Biochemist: What surface does the binder cover on this DUF1858 domain-containing protein from an Acidobacteriota bacterium?

Target: MGRTEKAAITPDTKVGSLLDNFPELEPVLMALSPKFEKLKNPVLRKTVAKVATLRQVAKVGAVPLPLLINELRRAAGMEDLELDTVNPADIAVPSWLNGARPVEAIDIRDDIDAGVQPISIVMKKLNTLNEGEILKVIAPFEPVPLIDLAKKKGFAVHLDKENDTGFMAVYFRKSE

Starting binder: DEDIRAIRYIIIIIYMEVEYLIEEVGDESYKEELKEIREELEEINKEYDEDRLIKLLKRLLKLMEEIESN

Predicted starting complex, target first:
């Protein structure tokens, strides 16, 4: 039981909670994530801190998650956390995907570059899926915010690399 | 180039929290205001304006505090 306190800085920790418990870590976080440092406006920084987890910060800033977590933990006097980052392409294909065809495939890569809100498109489709139906989403990086939201809404999620290098295929199935 | 992409990704994260709150709140007036905020986030994503975003986020933060208090 005395070792559970060492897990207070984890990928699921929100930035606001981190800084509330460890205010001295703000300079460390900013040094690790220059894109957060560019958020000079205090309202923007407060909002991001309130909604973003450290996992999301790492993805936004293109910082390896183990590096971010363990630099923050070391600065707080904590032991490194063993983070087993599983390559999504190595995860076995789930039975619900075997032999099934997605009812739709949405490629959000162009939408991000064009300034279109890809989340609204994906969310609208997810909200209209019937039980057992599958939506495929193609993204240029692991879309952690989409995955987290879908899991909260009860979807089963599977990640797989598209045949092209560097693309992620994410499958969402409405749970029965 | 990377700066605008990072800003758009941050807006996506904020948008997702708004979607989550819309699904979670029971109060119809909170839900309606969250839907208005969602609409405004969509417009800001089409044409970024920092002052417009900051004004919107002040509304969101105040609303989130009200929701947490109830």
């Amino acid at each position: 039981m005395g070792r559970t306190e060492k897990a207070a800085i984890t990928p699921d920790t929100k930035v606001g909670s981190l800084l509330d418990n460890f205010p001295e870590l703000e300079p460390v976080l900013m040094a690790l994530s220059p894109k957060f440092e560019k958020l000079k406006n205090p309202v923007l920084r407060k909002t991001v801190a309130k909604v973003a987890t450290l996992r999301q910060v790492a993805k936004v800033g293109a910082v390896p998650l183990p590096l971010l977590i363990n630099e923050l933990r070391r600065a707080a006097g904590m032991e490194d956390l063993e983070l087993d980052t599983v390559n999504p392409a190595d995860i076995a294909v789930p039975s619900w995907l075997n032999g099934a065809r997605p009812v739709e495939a949405i490629d959000i890569r162009d939408d991000i570059d064009a300034g279109v809100q890809p989340i609204s498109i994906v969310m609208k489709k997810l909200n209209t899926l019937n039980e057992g139906e599958i939506l495929k989403v193609i993204a240029p990086f692991e879309p952690v915010p989409l995955i987290d939201l879908a899991k909260k809404k009860g979807f089963a999620v599977h990640l797989d690399k598209e045949n092209d290098t560097g693309f992620m295929a994410v499958y969402f199935r409405k749970s029965e | 180039d990377e700066d605008i992409r990072a800003i758009r990704y941050i807006i996506i994260i904020i948008y997702m929290e708004v979607e989550y709150l819309i699904e979670e709140v029971g109060d119809e007036s909170y839900k309606e205001e969250l839907k208005e905020i969602r609409e405004e986030l969509e417009e800001i994503n089409k044409e970024y304006d920092e002052d417009r975003l900051i004004k919107l986020l002040k509304r969101l933060l105040k609303l989130m505090e009200e929701i947490e208090s109830n």

Structural biologist: A largely helical face, with hydrophobic patches bordered by lysines. Binder helix 1 runs across it, helix 3 lies alongside, and helix 2 touches an edge. All structures and binding outcomes here are predicted, with none measured.

Biochemist: I'll name the binder's residues first, then their target partners. Round one is I13E with E42R. Ile13 packs against Val51, Ala52 and Gln56, and Glu42 against Gln117. Is weaker binding expected?

Structural biologist: Yes, it is predicted to be much weaker. Glu13 hydrogen-bonds to Gln56 and meets Phe141, while Arg42 grazes Gly115. Burying a charge at 13 may be costly.

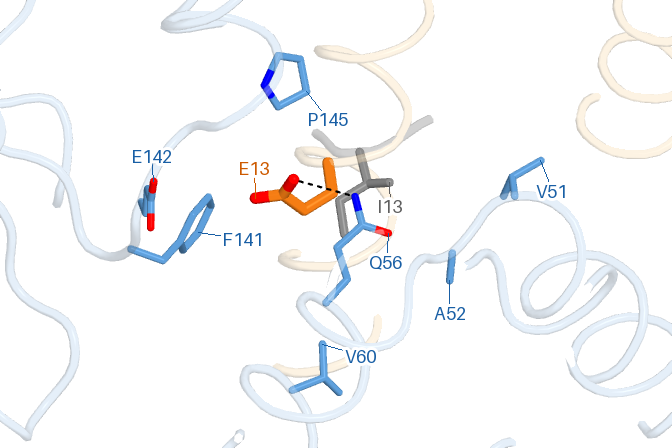
I13E near target Val51, Gln56 and Phe141, with the old side chain gray, the new orange and target residues blue. Here and below, any dashes link polar atoms that lie close in one sampled model; the text goes by what most predictions agree on, which may be fewer bonds.

Biochemist: Do Y9R and E17D reduce predicted binding? Tyr9 rests on Val60 and Phe141, Glu17 on Val51.

Structural biologist: Yes, they do. Asp17 keeps Val51, but Arg9 only skims the ring's former partners. Either edit could be responsible.

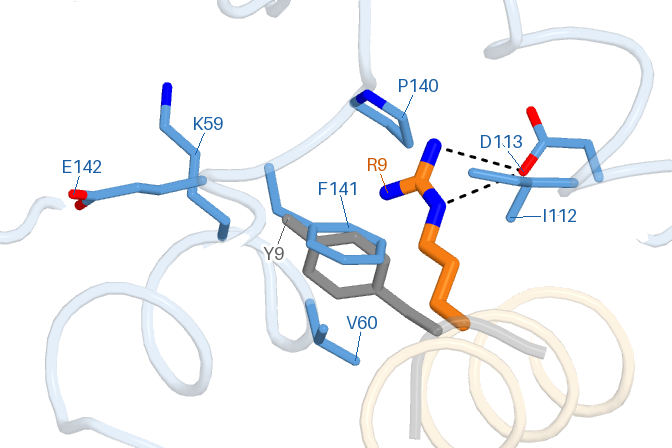
Y9R near target Val60 and Phe141.

Biochemist: Estimate the effect of E42Q with L57K. Glu42 touches Gln117; Leu57 packs against Leu44 and Thr47.

Structural biologist: Likely a severe impairment. No reliable complex emerges, so I can only suspect that lysine suits that hydrophobic spot poorly.

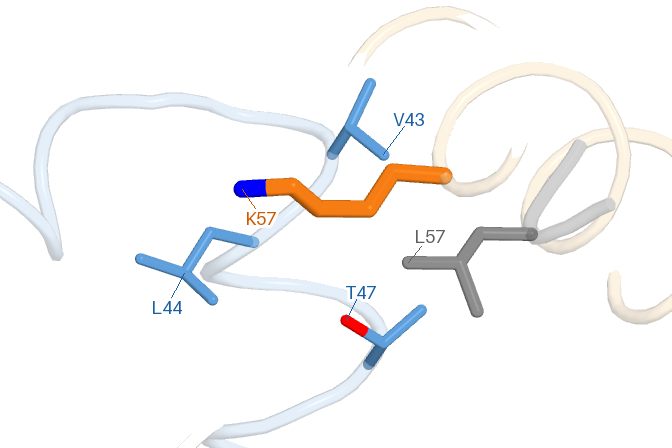
L57K near target Leu44 and Thr47.

Biochemist: Arg5 brushes Asp113, and Glu23 salt-bridges Lys153. Is R5H with E23H expected to bind less well?

Structural biologist: No, comparable binding is expected. His5 has no stable partner, but His23 packs against Ile119, Ser120, Met123 and Leu149, perhaps offsetting the lost bridge. The starting design remains the current lead.

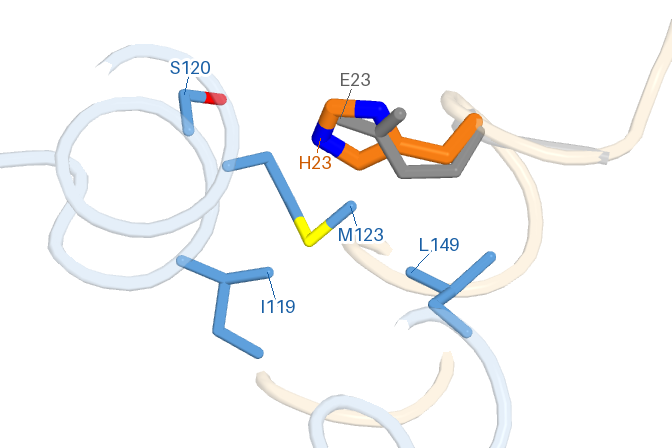
E23H near target Met123 and Leu149, with the old binder overlaid on the new pose.

Biochemist: Do D3E, A6F and I12M reduce modelled binding? Asp3 pairs with Lys38, Ala6 touches Lys35, and Ile12 meets Pro118 and Ile119.

Structural biologist: No, predicted binding increases, and all three enter the current lead. Glu3 loses the bridge, but Phe6 adds Phe36, Leu39 and Val60, while Met12 adds Ile108, Ile112, Pro140 and Phe141. Fuller hydrophobic coverage probably helps.

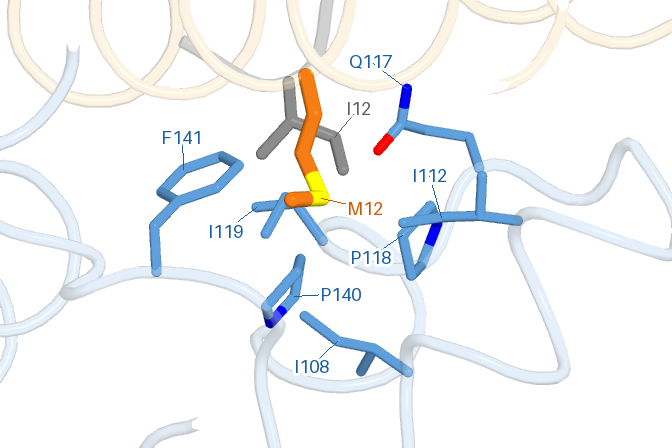
I12M near target Ile108, Ile112 and Phe141.

Biochemist: Your estimate for R5T, I13G and E17D? Arg5 now bridges Asp113, Ile13 contacts Ala52, Gln56 and Phe141, and Glu17 touches Val51.

Structural biologist: Predicted binding suffers greatly. Thr5 loses the bridge, and Gly13 and Asp17 hardly reach the target. Glycine may also leave a cavity and loosen the helix.

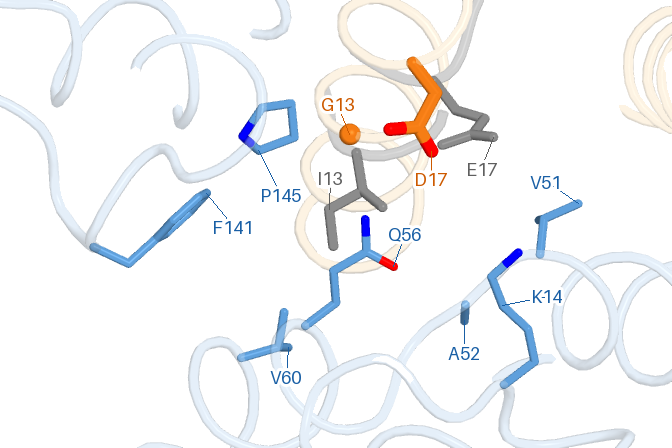
I13G and E17D near target Val51, Gln56 and Phe141.

Biochemist: Tyr9 covers Val60, Ile112 and Pro140; Glu23 meets Leu149 and Lys153. Is Y9E with E23R predicted to bind less well?

Structural biologist: No, similar binding is expected. Glu9 keeps only Val60, while Arg23 lies against Met123 and Leu149, possibly compensating.

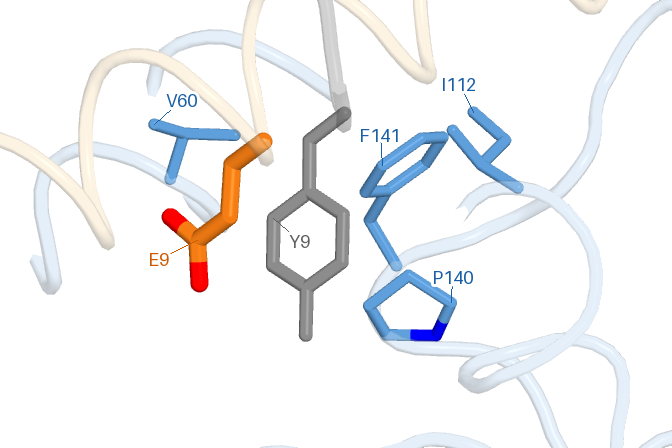
Y9E near target Val60, Ile112 and Pro140.

Biochemist: Do F6I and Y15T weaken predicted binding? Phe6 spans Lys35, Phe36, Leu39 and Val60; Tyr15 touches Gln117 and Ile119.

Structural biologist: No, modelled binding holds. Ile6 retains just Lys35 and Thr15 just Ile119, so neither ring seems indispensable.

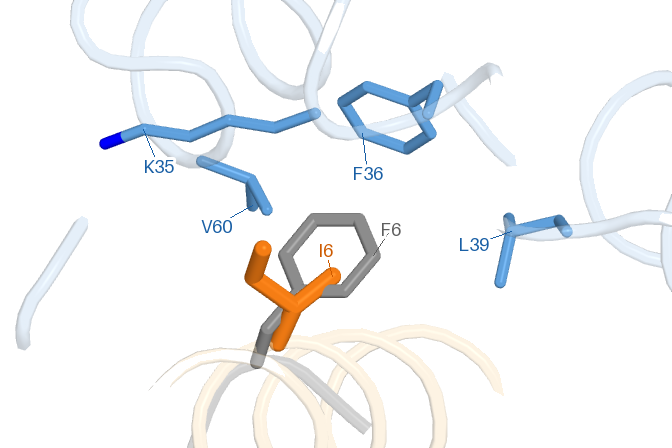
F6I near target Lys35, Phe36 and Leu39.

Biochemist: How would you rate F6Q, I13L and E24D? Phe6 covers that same patch, Ile13 meets Ala52, Gln56 and Phe141, and Glu24 bridges Lys152.

Structural biologist: They are predicted to maintain binding. Gln6 hydrogen-bonds to the Lys35 backbone, Leu13 packs against Phe141, and Asp24 keeps the bridge, so each may be an adequate substitute. None is carried forward.

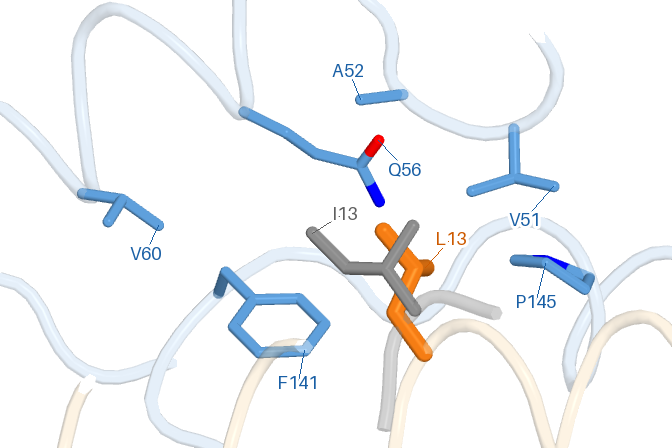
I13L near target Gln56 and Phe141.

Biochemist: Is weaker binding expected from Y15D with M16L? Tyr15 touches Gln117 and Ile119; Met16 sits among Ile119, Phe141, Pro143 and Pro145.

Structural biologist: No, better binding is predicted, and both join the current lead. Leu16 keeps those partners, while Asp15 makes little contact. Binder Arg8 and Ile11 now reach target Gln117, so removing the ring may let the helix settle.

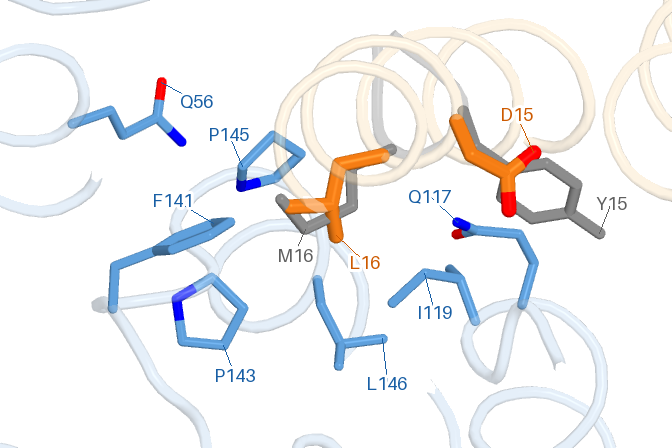
M16L and Y15D near target Gln117, Ile119 and Phe141.

Biochemist: Do E23D and E24R reduce predicted binding? Glu23 bridges Lys153 and Glu24 bridges Lys152, and both touch Leu149.

Structural biologist: Yes, computed binding falls. Asp23 keeps its bridge but loses its packing, and Arg24 finds no lasting partner, plausibly repelled by Lys152.

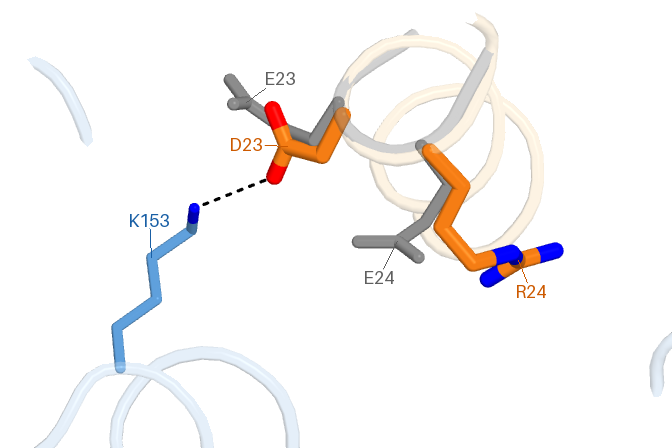
E23D and E24R near target Lys153, with the old binder overlaid on the new pose.

Biochemist: Estimate F6L with R38A. Phe6 still spans Lys35, Phe36, Leu39 and Val60; Arg38 leans on Ser120.

Structural biologist: They are expected to impair binding. Leu6 keeps Lys35 and Phe36, and Ala38 loses contact. Since earlier replacements at 6 were tolerated, losing Arg38 may contribute.

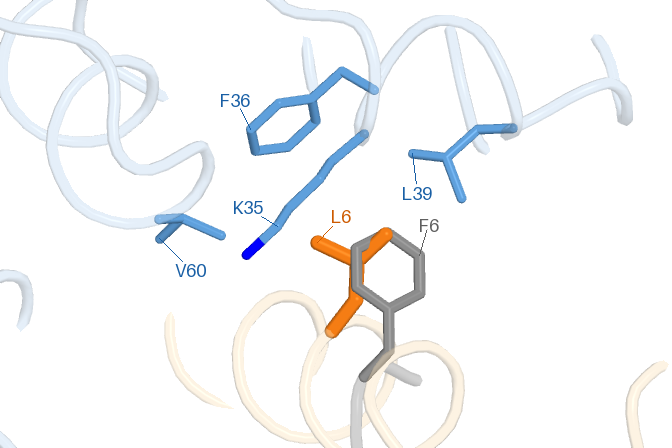
F6L near target Lys35, Phe36 and Val60.

Biochemist: Arg8 hydrogen-bonds to the Ile112 backbone and touches Gly115 and Gln117; Ile54 packs against Asn41, Val43 and Leu44. Would R8Q with I54G be expected to bind less well?

Structural biologist: Yes, weaker binding is predicted. Gln8 merely packs against Ile112, and Gly54 scarcely contacts anything, so two anchors probably loosen.

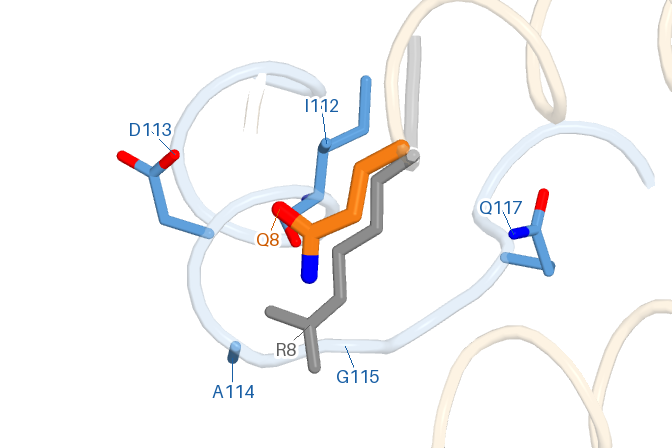
R8Q near target Ile112, Gly115 and Gln117.

Biochemist: Do I14L and E68K lower computed binding? Ile14 rests on Thr47, and Glu68 pairs with Lys50.

Structural biologist: Yes, the predicted drop is large. Leu14 only grazes Thr47 and Val51, and Lys68 loses the bridge. Altered shape and like-charge repulsion could both matter.

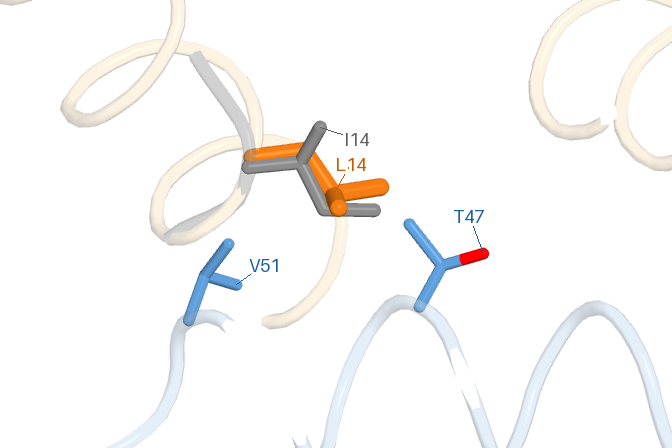
I14L near target Thr47 and Val51.

Biochemist: What's your estimate for I11Q with L61M? Ile11 touches Gln117; Leu61 lies on Lys46 and Thr47.

Structural biologist: Likely an impairment. Met61 adds Lys50, but Gln11 disengages and binder residues 9, 12 and 14 shed contacts, suggesting helix 1 sits less snugly.

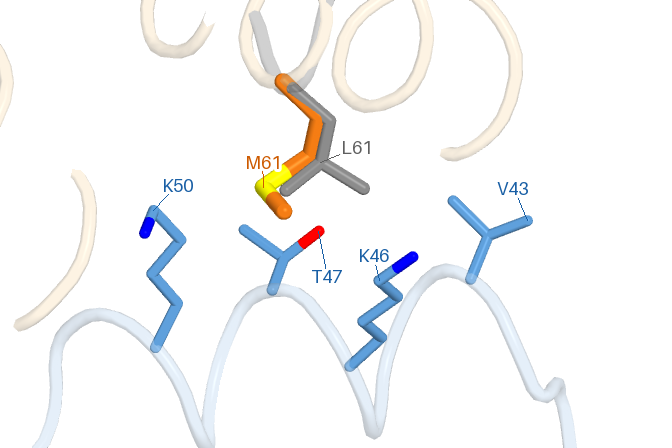
L61M near target Lys46, Thr47 and Lys50.

Biochemist: Is R8K with Y9E predicted to bind less well? Arg8 holds Ile112, Gly115 and Gln117; Tyr9 covers Val60, Ile112, Pro140 and Phe141.

Structural biologist: Yes, weaker binding is expected. Lys8 keeps only Ile112, hydrogen bond included, and Glu9 only Val60. Y9E was tolerated alongside E23R, so arginine's broader contacts at 8 may matter.

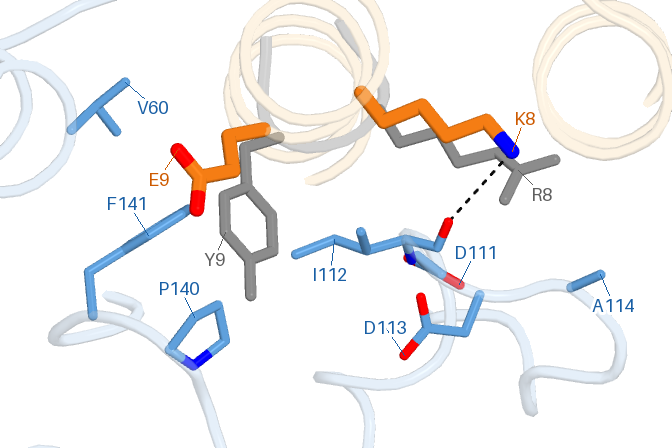
Y9E and R8K near target Val60, Ile112 and Phe141.

Biochemist: Do F6V and E65Y reduce predicted binding? Phe6 occupies its patch around Phe36, and Glu65 brushes Lys46.

Structural biologist: Yes, modelled binding declines. Val6 keeps Lys35 and Val60, and Tyr65 packs against Lys46. Binder Arg8 lets go of target Ile112, but the contacts don't clearly explain the decline.

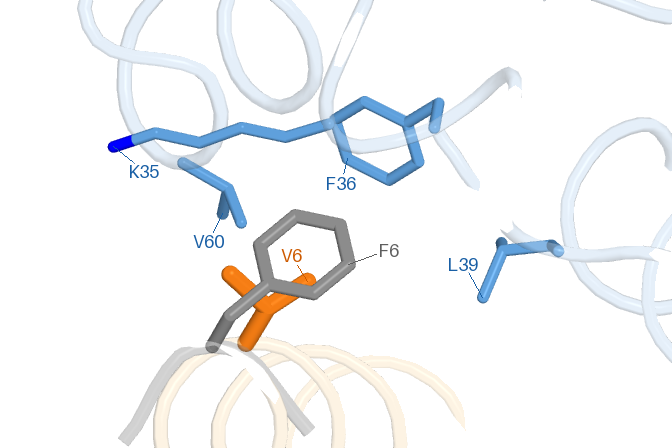
F6V near target Lys35, Phe36 and Val60.

Biochemist: Estimate I13L with E42D. Ile13 contacts Val51, Ala52, Gln56 and Phe141; Glu42 skims Gln117 and Ser120.

Structural biologist: They are predicted to improve binding, and both are kept. Leu13 packs against Gln56 and Phe141, while Asp42 stays peripheral. Binder Ile10 gains target Leu39 and Val48, hinting at better seating, though I13L brought no net gain with different companions.

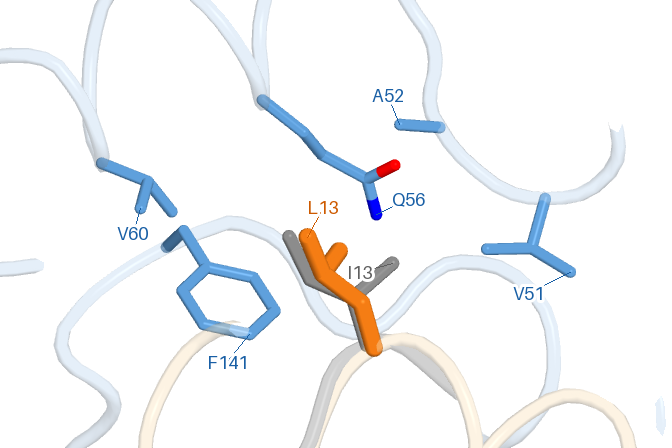
I13L near target Val51, Gln56 and Phe141.

Biochemist: Which design is best overall?

Structural biologist: That one, carrying D3E, A6F, I12M, I13L, Y15D, M16L and E42D. Its interface is confidently modelled, and it is predicted to bind far better than the start.

Final binder: DEEIRFIRYIIMLIDLEVEYLIEEVGDESYKEELKEIREELDEINKEYDEDRLIKLLKRLLKLMEEIESN

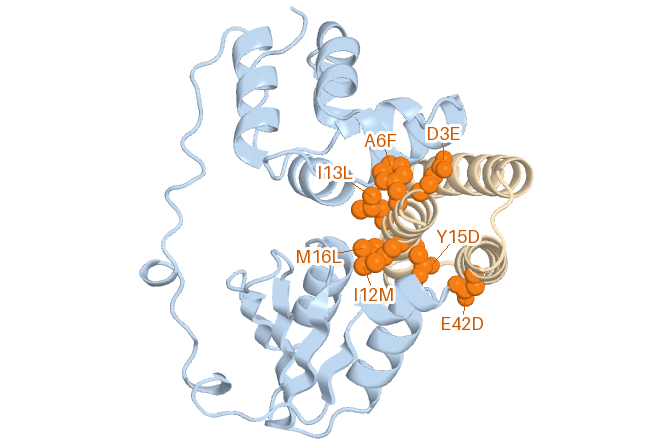
The final complex, with the target pale blue, the binder pale orange and changed side chains as orange spheres.

Biochemist: So what does this target want?

Structural biologist: The predictions favor a hydrophobic stripe on binder helix 1: Met12, Leu13 and Leu16 around target Phe141, with Phe6 and Ile10 near target Phe36 and Leu39. Binder positions 6 and 9 tolerate some substitutions, and 15 needs no ring. On helix 3, they favor keeping Ile54, Leu57 and Leu61 against the target's stretch from Val43 to Thr47. At the edges, they favor binder Arg8 at the target's Ile112 backbone, and acids at binder 24 and 68 facing target Lys152 and Lys50.

Because edits came in groups, individual blame is uncertain. Still, the predictions argue against charge at binder 13 or 57, glycine at 13 or 54, disturbing Ile11 or Ile14, and positive residues opposite those two lysines.